Side-chain replacements in a nanobody against a TRM5/TYW2-like methyltransferase

The target is a TRM5/TYW2-like methyltransferase domain-containing protein from Thermoanaerobacteraceae, possibly represented here by a single domain. All structures and binding outcomes are computed predictions, with no measurements behind them.

Target sequence: MWKYVVPGIPDEYFEKDNFPMTKEEIRVLSISKLKLKEDSILWDIGAGTGSISVEAALLSNKGTVYAIEKEREGIELINKNVSKFAVTNLVTVLGEAPEVLFPLPQPDRVFIGGSGKRIQDILEVVDEKLRKKGILVANAITLETMWALTDFLKKRPYKVEVLSVSIAVSKSAGDKTMMIARNPIYIITGQKEG

Starting nanobody: QWQLVESGGGLVQAGGSLRLSCTASGRTISGVAMGWYRQTAGNEREWVAFITSKGKPYYADSVKGRFTISRDNAKNTVYLQMNSLKPEDTAVYYCARDNNKRRSLREAFYWGQGTPVTVSS

Backbone model:
């Protein structure tokens, strides 16, 4: 289905109904920060429609992506997208993090999309399970979430980076073109030191 | 070579209690998260409880409030205190630590041999 060797599947190619989804540009940047290896084990925590998971699975074709989603509706969307893109190395995990994470294989890559009330508990389990030299990437739309992520990681042996991303996209309006700004997003990267 | 050995299982009436032990030999459990799983005949193993290397416990909803996981790193042992037991708790209980080379759900943790628990009504 996706014929290119790079990430950046257009948002409209995913089945999403009314579920939130990481937009293409942020998805591409997030995947780039993950530094996926051909054989990476990725946890996509709060996978939603599975857009990050699908793109990661296509890039890590000898690895495995675990798409963790607590809503059954989200799991159904992930399965539709898995079929649409002929993904074979993605495993859906229905349930709430962090508890559903415990039986999963140790990841070398973790993505956390969005925020939740369980972020501290999730980060503690991720820190326990993430392999040495592994990489965590998280998106934050609020300062409180960004602070929670950076505070957690800076108190531990991680190399931490925060990327501030502002995107505006052109939209046709008759014979004119307007630039439509999106809300800023922070991408937090933590590489676990050895 | 290292092993996990579970003990403390047995037959108990509903409402009763058991304390399971899992002792590791050959390698320390210090710095390693540990878990308890259980399996009924014909089913996949299900997660029961998890304890981080720093001692923070987590539980499956079906056992929360009734089971307590703990660790004693000096004795290289993990415990599962099971209170208010129900017939649906009947299973073989396994202690596990992650195999750092495990790459799929089908690959084994480092497992013990298991200790059977039967809860009669």
């Amino acid at each position: 289905m996706w014929k290119y060797v790079v990430p950046g599947i257009p948002d409209e190619y995913f089945e999403k109904d009314n579920f939130p989804m990481t937009k293409e540009e942020i998805r591409v940047l997030s995947i780039s920060k993950l530094k996926l290896k051909e054989d990476s084990i990725l946890w996509d925590i709060g996978a939603g429609t599975g857009s990050i998971s699908v793109e990661a699975a296509l890039l890590s074709n000898k690895g495995t992506v675990y798409a963790i989603e607590k809503e059954r509706e989200g799991i159904e969307l992930i399965n539709k997208n898995v079929s649409k893109f002929a993904v074979t190395n993605l495993v859906t995990v229905l349930g709430e993090a962090p508890e559903v994470l415990f039986p999963l294989p140790q990841p070398d890559r973790v993505f956390i999309g969005g925020s939740g009330k369980r972020i501290q508990d999730i980060l503690e389990v991720v820190d326990e399970k993430l392999r040495k030299k592994g990489i965590l990437v998280a998106n934050a739309i609020t300062l409180e979430t960004m602070w929670a992520l950076t505070d957690f990681l800076k108190k531990r042996p991680y190399k931490v980076e925060v990327l501030s991303v502002s995107i505006a996209v052109s939209k046709s309006a008759g014979d004119k073109t307007m630039m439509i700004a999106r809300n800023p997003i922070y991408i937090i990267t933590g590489q676990k030191e050895g | 070579q290292w092993q996990l050995v579970e003990s403390g299982g047995g037959l108990v009436q509903a409402g009763g209690s058991l304390r399971l032990s899992c002792t590791a030999s050959g390698r320390t459990i210090s710095g390693v998260a540990m878990g308890w799983y259980r399996q009924t005949a014909g089913n996949e193993r299900e997660w029961v409880a998890f304890i981080t290397s720093k001692g923070k416990p987590y539980y499956a909803d079906s056992v929360k409030g009734r089971f307590t996981i703990s660790r004693d790193n000096a004795k290289n042992t993990v415990y599962l205190q099971m209170n208010s037991l129900k017939p649906e708790d009947t299973a073989v209980y396994y202690c596990a630590r992650d195999n750092n080379k495990r790459r799929s759900l089908r690959e084994a943790f480092y497992w013990g041999q298991g200790t059977p628990v039967t809860v009669s009504s």

Residues are numbered sequentially along each chain, not by an antibody scheme. The nanobody sets W47, F50 and Y58 against a patch formed by target P98, E99, F102 and V125. Its A33 and S53 hydrogen-bond to target E128, while its K56 forms salt bridges with target D121 and E124. Its CDR3 loop lies along target P103 to P105 and reaches target D39 and K129. Each mutant is made from, and compared with, the best design so far.

1. Problem: Nanobody A33 rests against target E128 and forms a backbone hydrogen bond with it; nanobody F109 touches target P103. How is A33H/F109W predicted to affect the bound state? Solution: It is strongly destabilised, with no reliable pose. The larger side chains may crowd the interface, but their effects cannot be separated.

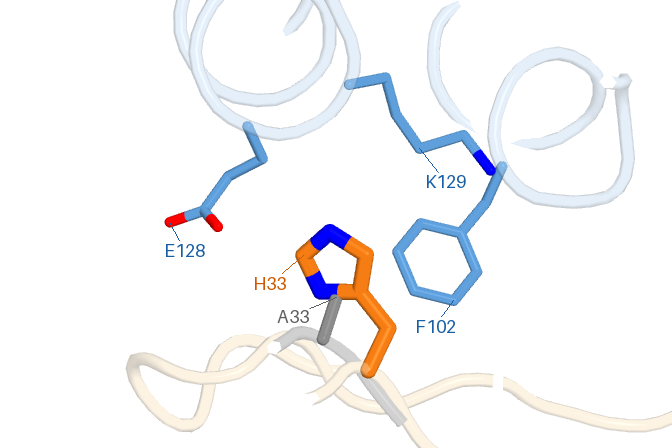
A33H beside target F102, E128 and K129, with the old side chain gray, the new one orange and target residues blue. Throughout, dashed lines are the polar contacts of just the one model drawn; the text goes by what most predictions agree on, which may be fewer bonds.

2. Problem: Nanobody F50 lies against target F102, and nanobody T52 grazes target E128. Is F50L/T52Y predicted to be affinity-enhancing, affinity-reducing or neutral? Solution: Sharply affinity-reducing. No dependable pose emerges. Lost aromatic packing at 50 or added bulk at 52 could be responsible.

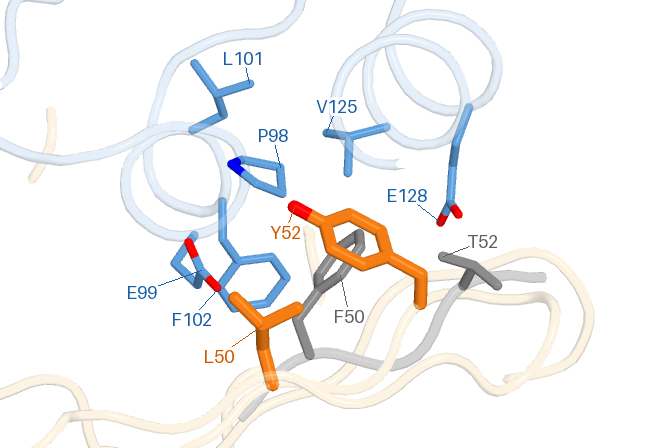
F50L/T52Y near target F102, V125 and E128.

3. Problem: T52R alone replaces the threonine that grazes target E128. Is this mutant expected to bind less well than the best design so far? Solution: Yes, far less well, and its placement is uncertain. Despite the nearby negative charge, there may be too little room for arginine.

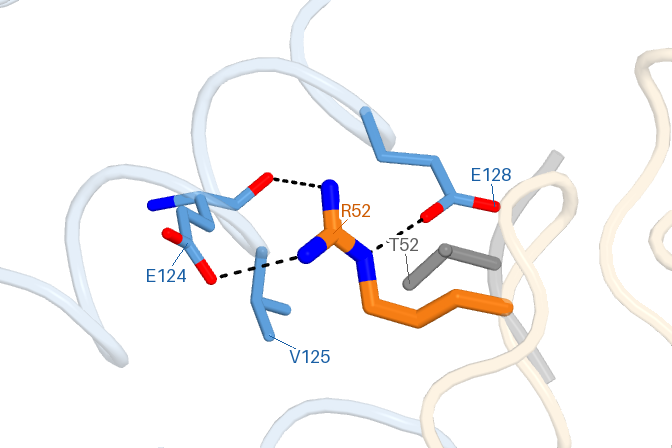
T52R near target E124, V125 and E128.

4. Problem: Nanobody V32 brushes target E128. Nanobody R103 hydrogen-bonds to the target D39 backbone and touches target I41, close to the positive target R131. What is the modelled effect of V32K/R103N on the bound state? Solution: It is destabilised. K32 still only brushes target E128. N103 bonds to target R131, but the arginine's contacts vanish, as do nanobody R102's bonds to the target backbone. A looser CDR3 may outweigh the relief of charge repulsion.

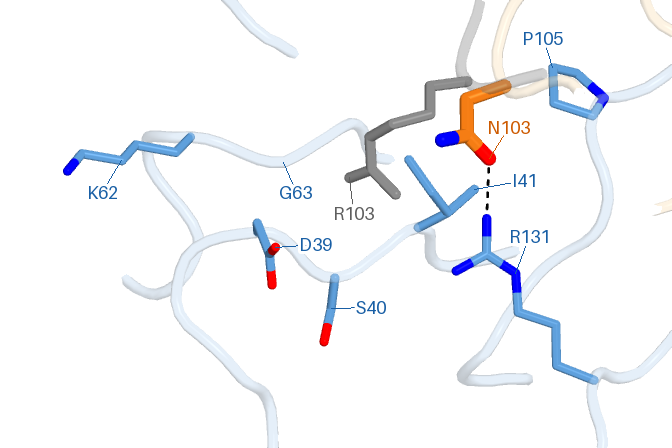
R103N near target D39, I41 and R131.

5. Problem: Nanobody D98 forms a salt bridge with target K129. Classify D98S by its predicted effect on affinity. Solution: Affinity-reducing. Serine hardly reaches target K129. Nanobody K54 gains a salt bridge with target D127 and nanobody A108 meets target P103, but these apparently cannot make up for the lost charge pair.

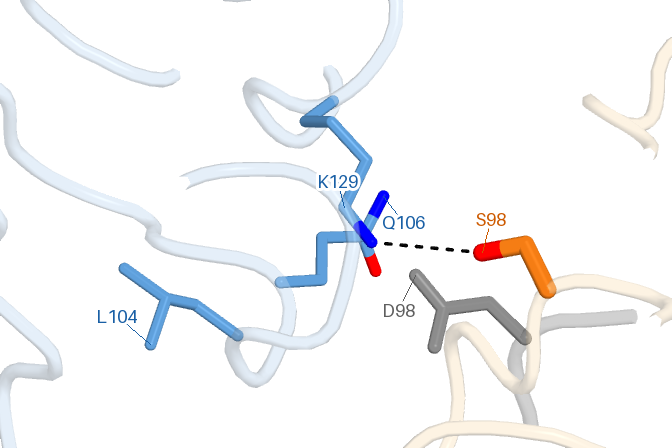
D98S near target L104, Q106 and K129.

6. Problem: Nanobody A33 contacts target E128, and nanobody Y58 covers target P98 and V125. Is A33E/Y58H predicted to bind less well? Solution: Yes, much less well, with no credible pose. Glutamate may repel target E128, and histidine may cover the nonpolar patch poorly.

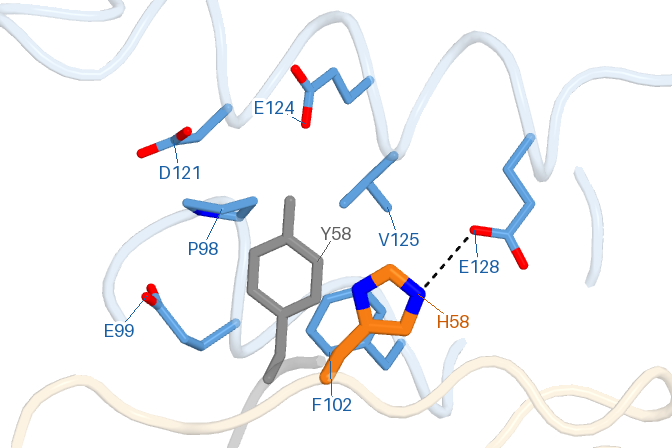
Y58H near target P98, E99 and V125.

7. Problem: Nanobody A33 and S53 both hydrogen-bond to target E128, the serine through backbone and side chain. How would you characterise the computed impact of A33N/S53K on the bound state? Solution: It is greatly destabilised, leaving the pose unresolved. The close fit around target E128 probably depends on a small side chain at one or both positions.

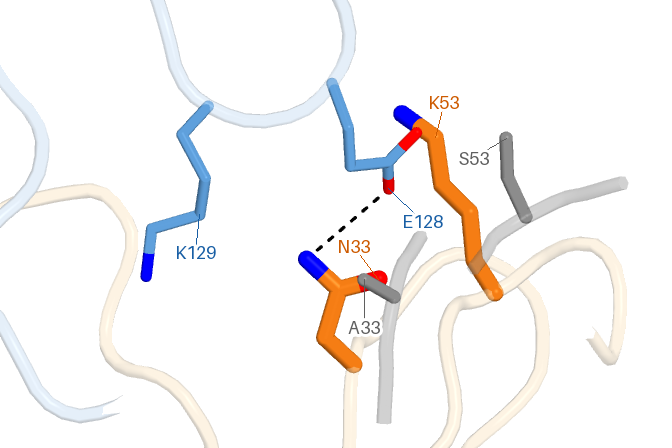
A33N/S53K near target E128 and K129.

8. Problem: Y58E replaces the ring lying on target P98 and V125. Is its predicted effect affinity-enhancing, affinity-reducing or neutral? Solution: Strongly affinity-reducing, with no trustworthy pose. A carboxylate probably suits this nonpolar patch badly, especially with acidic target residues around it.

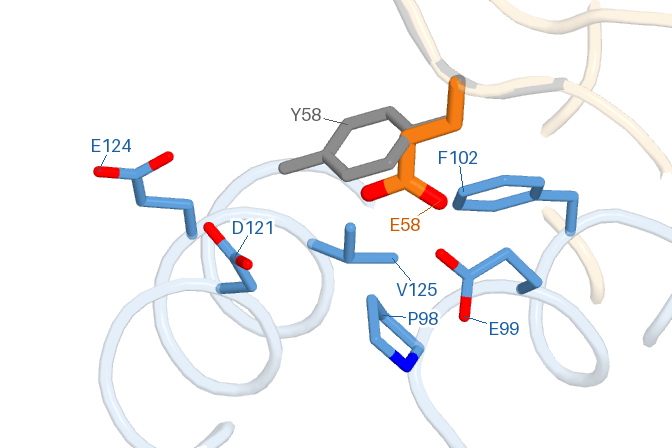
Y58E, laid onto the earlier design's pose, near target P98, E99, D121 and V125.

9. Problem: Nanobody A33 sits against target E128, while nanobody E107 has no lasting contact. Is A33G/E107G expected to bind less well? Solution: No, about as well, so the starting design stays. G33 keeps the backbone bond, G107 skims target P105, and the pose shifts. Nanobody Y37 gains contacts with target F102 and P103, and nanobody F50 with target E128, while nanobody R102 and R103 lose their bonds to the target backbone. Gains and losses may cancel.

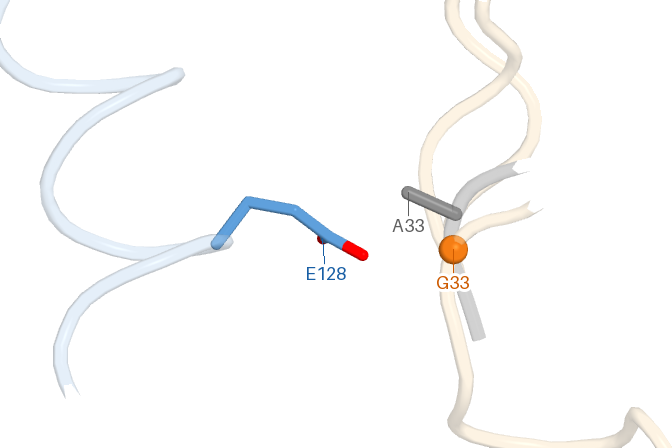
A33G beside target E128.

10. Problem: Nanobody F50 touches target F102, and nanobody Y58 touches target P98 and V125. What does F50V/Y58E do to the modelled bound state? Solution: It is severely destabilised, with no clear placement. Y58E alone already fares this way, so valine's contribution is unknown.

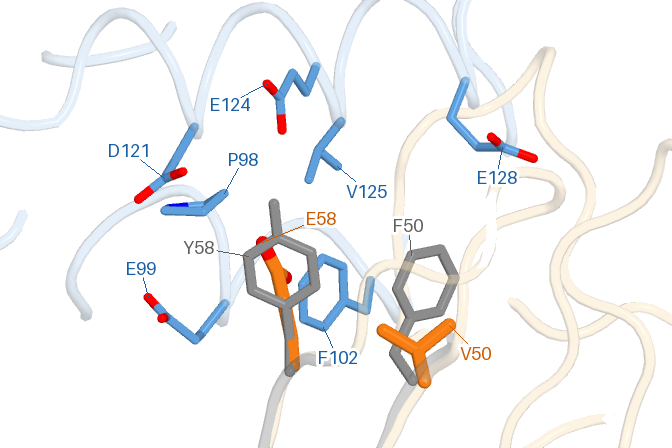
F50V/Y58E, laid onto the earlier design's pose, near target P98, F102 and V125.

11. Problem: Nanobody K101 has no persistent contact; nanobody R102 bonds to the backbone of target P103 and L104 and leans on target P105. Classify the predicted effect of K101S/R102K. Solution: Affinity-reducing. Both new residues make only glancing contacts, although nanobody N100 settles against target Q106. Lysine keeps the charge without arginine's hydrogen bonds, but the replacement at 101 could also be responsible.

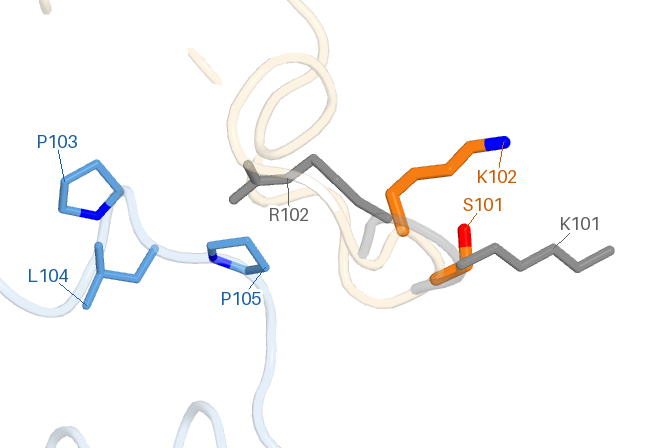
K101S/R102K near target P103, L104 and P105.

12. Problem: Nanobody T52 grazes target E128, and nanobody R103 engages target D39 and I41. Is T52K/R103L predicted to bind less well? Solution: Yes, far less well, with no reliable pose. A long side chain at 52 is again suspect, and leucine cannot supply arginine's side-chain hydrogen bond.

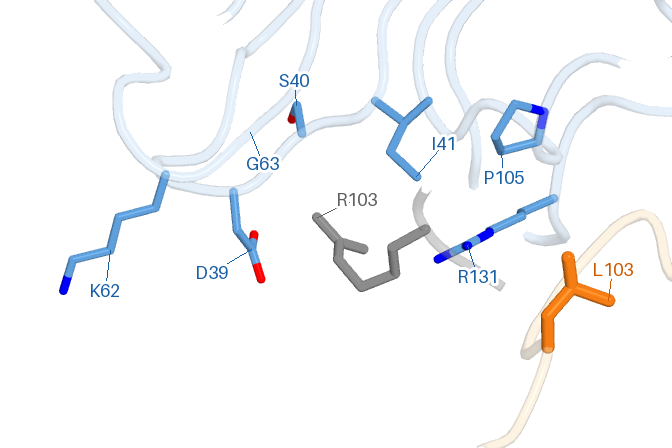
R103L, laid onto the earlier design's pose, near target D39, I41 and R131.

13. Problem: Nanobody F50 and Y58 together cover target P98, F102 and V125. How does F50L/Y58N alter the computed bound state? Solution: It is strongly destabilised, and the pose is uncertain. Removing both rings probably leaves too little nonpolar surface against this patch.

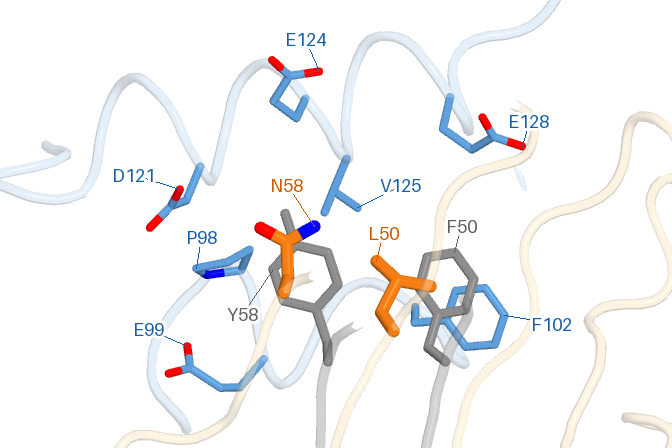
F50L/Y58N near target P98, F102 and V125.

14. Problem: Nanobody R106 has no stable contact, and nanobody F109 rests on target P103. Is R106E/F109L predicted to enhance affinity, reduce it or be neutral? Solution: It enhances affinity, and both replacements are carried forward. Neither new residue contacts the target steadily. Nanobody D98 gains a hydrogen bond to target Q106, while nanobody R102 loses its bond to target L104. These contacts do not clearly explain the gain.

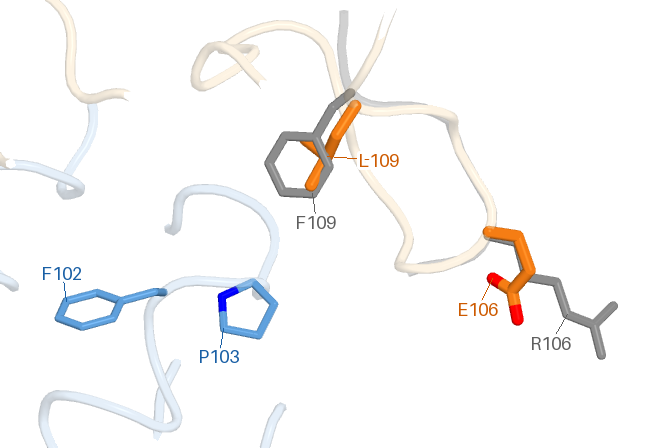
R106E/F109L with target F102 and P103.

15. Problem: In the best design so far, K54 has no lasting contact and N100 makes a backbone hydrogen bond to target R131. Is K54R/N100P expected to bind less well? Solution: No, it is predicted to bind better, and both replacements are kept. P100 retains the bond, R54 lies near the like-charged target R156, and nanobody Y58 gains a hydrogen bond to target D121. Proline may stiffen CDR3 usefully, though neither replacement is tested alone.

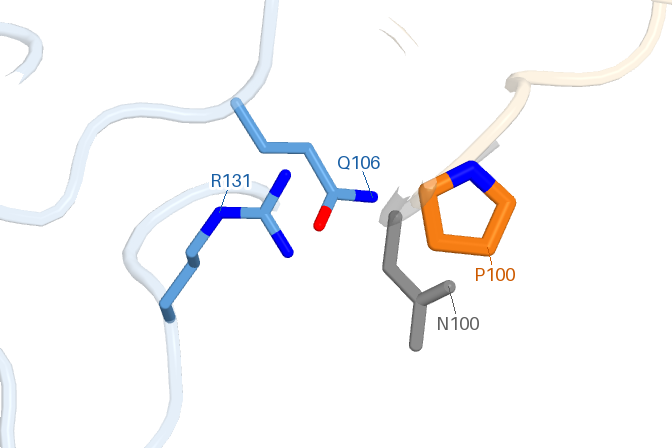
N100P near target Q106 and R131.

16. Problem: Nanobody R102 still bonds to the backbone of target P103. What is the predicted impact of R102A on the bound state? Solution: It is stabilised, and the replacement is kept. A102 only brushes target I41 and P105, but nanobody F50, A108 and L109 gain packing against target E99, P105 and F102, respectively. Shortening the side chain may let the surfaces settle closer together.

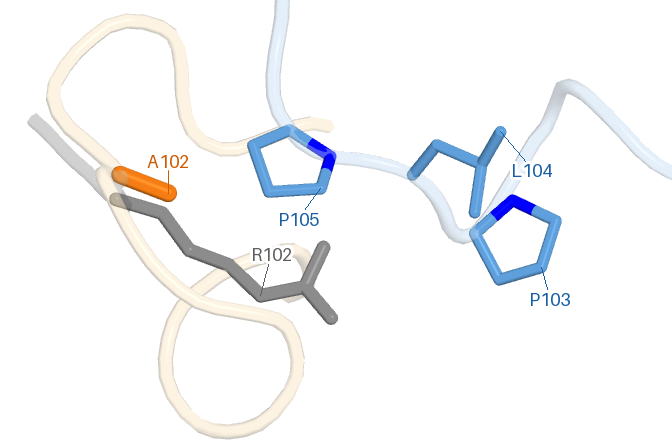
R102A near target P103, L104 and P105.

17. Problem: Nanobody F50 now contacts target E99, F102 and V125, and nanobody P100 lightly touches target Q106. Classify F50M/P100G by predicted affinity. Solution: Affinity-reducing, so neither replacement is kept. M50 retains only target F102, G100 skims target Q106 and R131, and nanobody Y58 loses its packing with target E99. Reduced packing, a more flexible loop or both may be the cause.

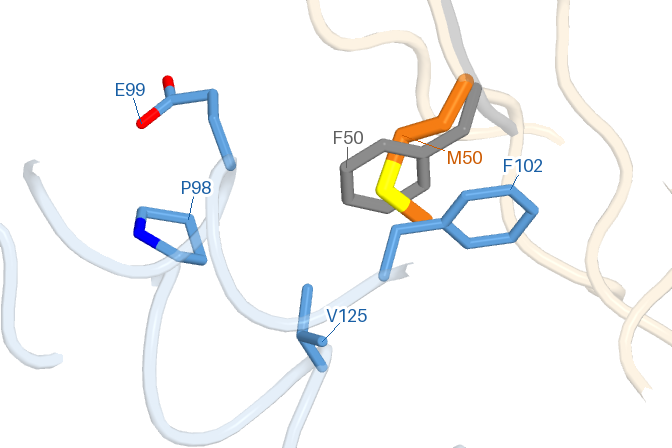
F50M near target E99, F102 and V125.

The overall best design is mutant 16, carrying K54R/N100P/R102A/R106E/F109L. It is predicted to bind far better than the starting design, with a confidently modelled interface.

Final nanobody: QWQLVESGGGLVQAGGSLRLSCTASGRTISGVAMGWYRQTAGNEREWVAFITSRGKPYYADSVKGRFTISRDNAKNTVYLQMNSLKPEDTAVYYCARDNPKARSLEEALYWGQGTPVTVSS

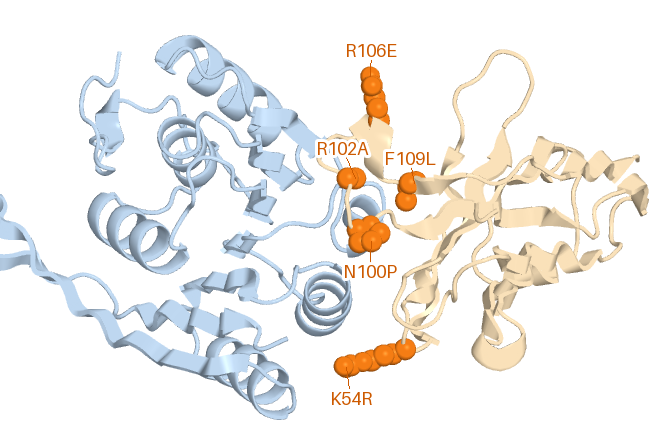
The final complex, with the target pale blue, the nanobody pale orange and side chains that differ from the start as orange spheres.

Against this target, the predictions favor aromatic side chains at nanobody positions 50 and 58, covering target P98, E99, F102 and V125 with support from nanobody Y37 and W47. Around target E128 they favor small nanobody residues: alanine or possibly glycine at 33, threonine at 52 and serine at 53. Salt bridges join nanobody R54, K56 and D98 to target D127, D121 and K129, respectively, though only D98 is tested alone.

In CDR3, the predictions favor keeping R103 against target D39 and I41, with nonpolar L105, A108 and L109 along target F102 to P105. Alanine is preferred to arginine at nanobody position 102, at least alongside the other retained replacements. The predictions disfavor bulk near target E128 even when it brings a complementary charge, an acid at nanobody position 58, and loss of the aromatic rings or the D98 salt bridge.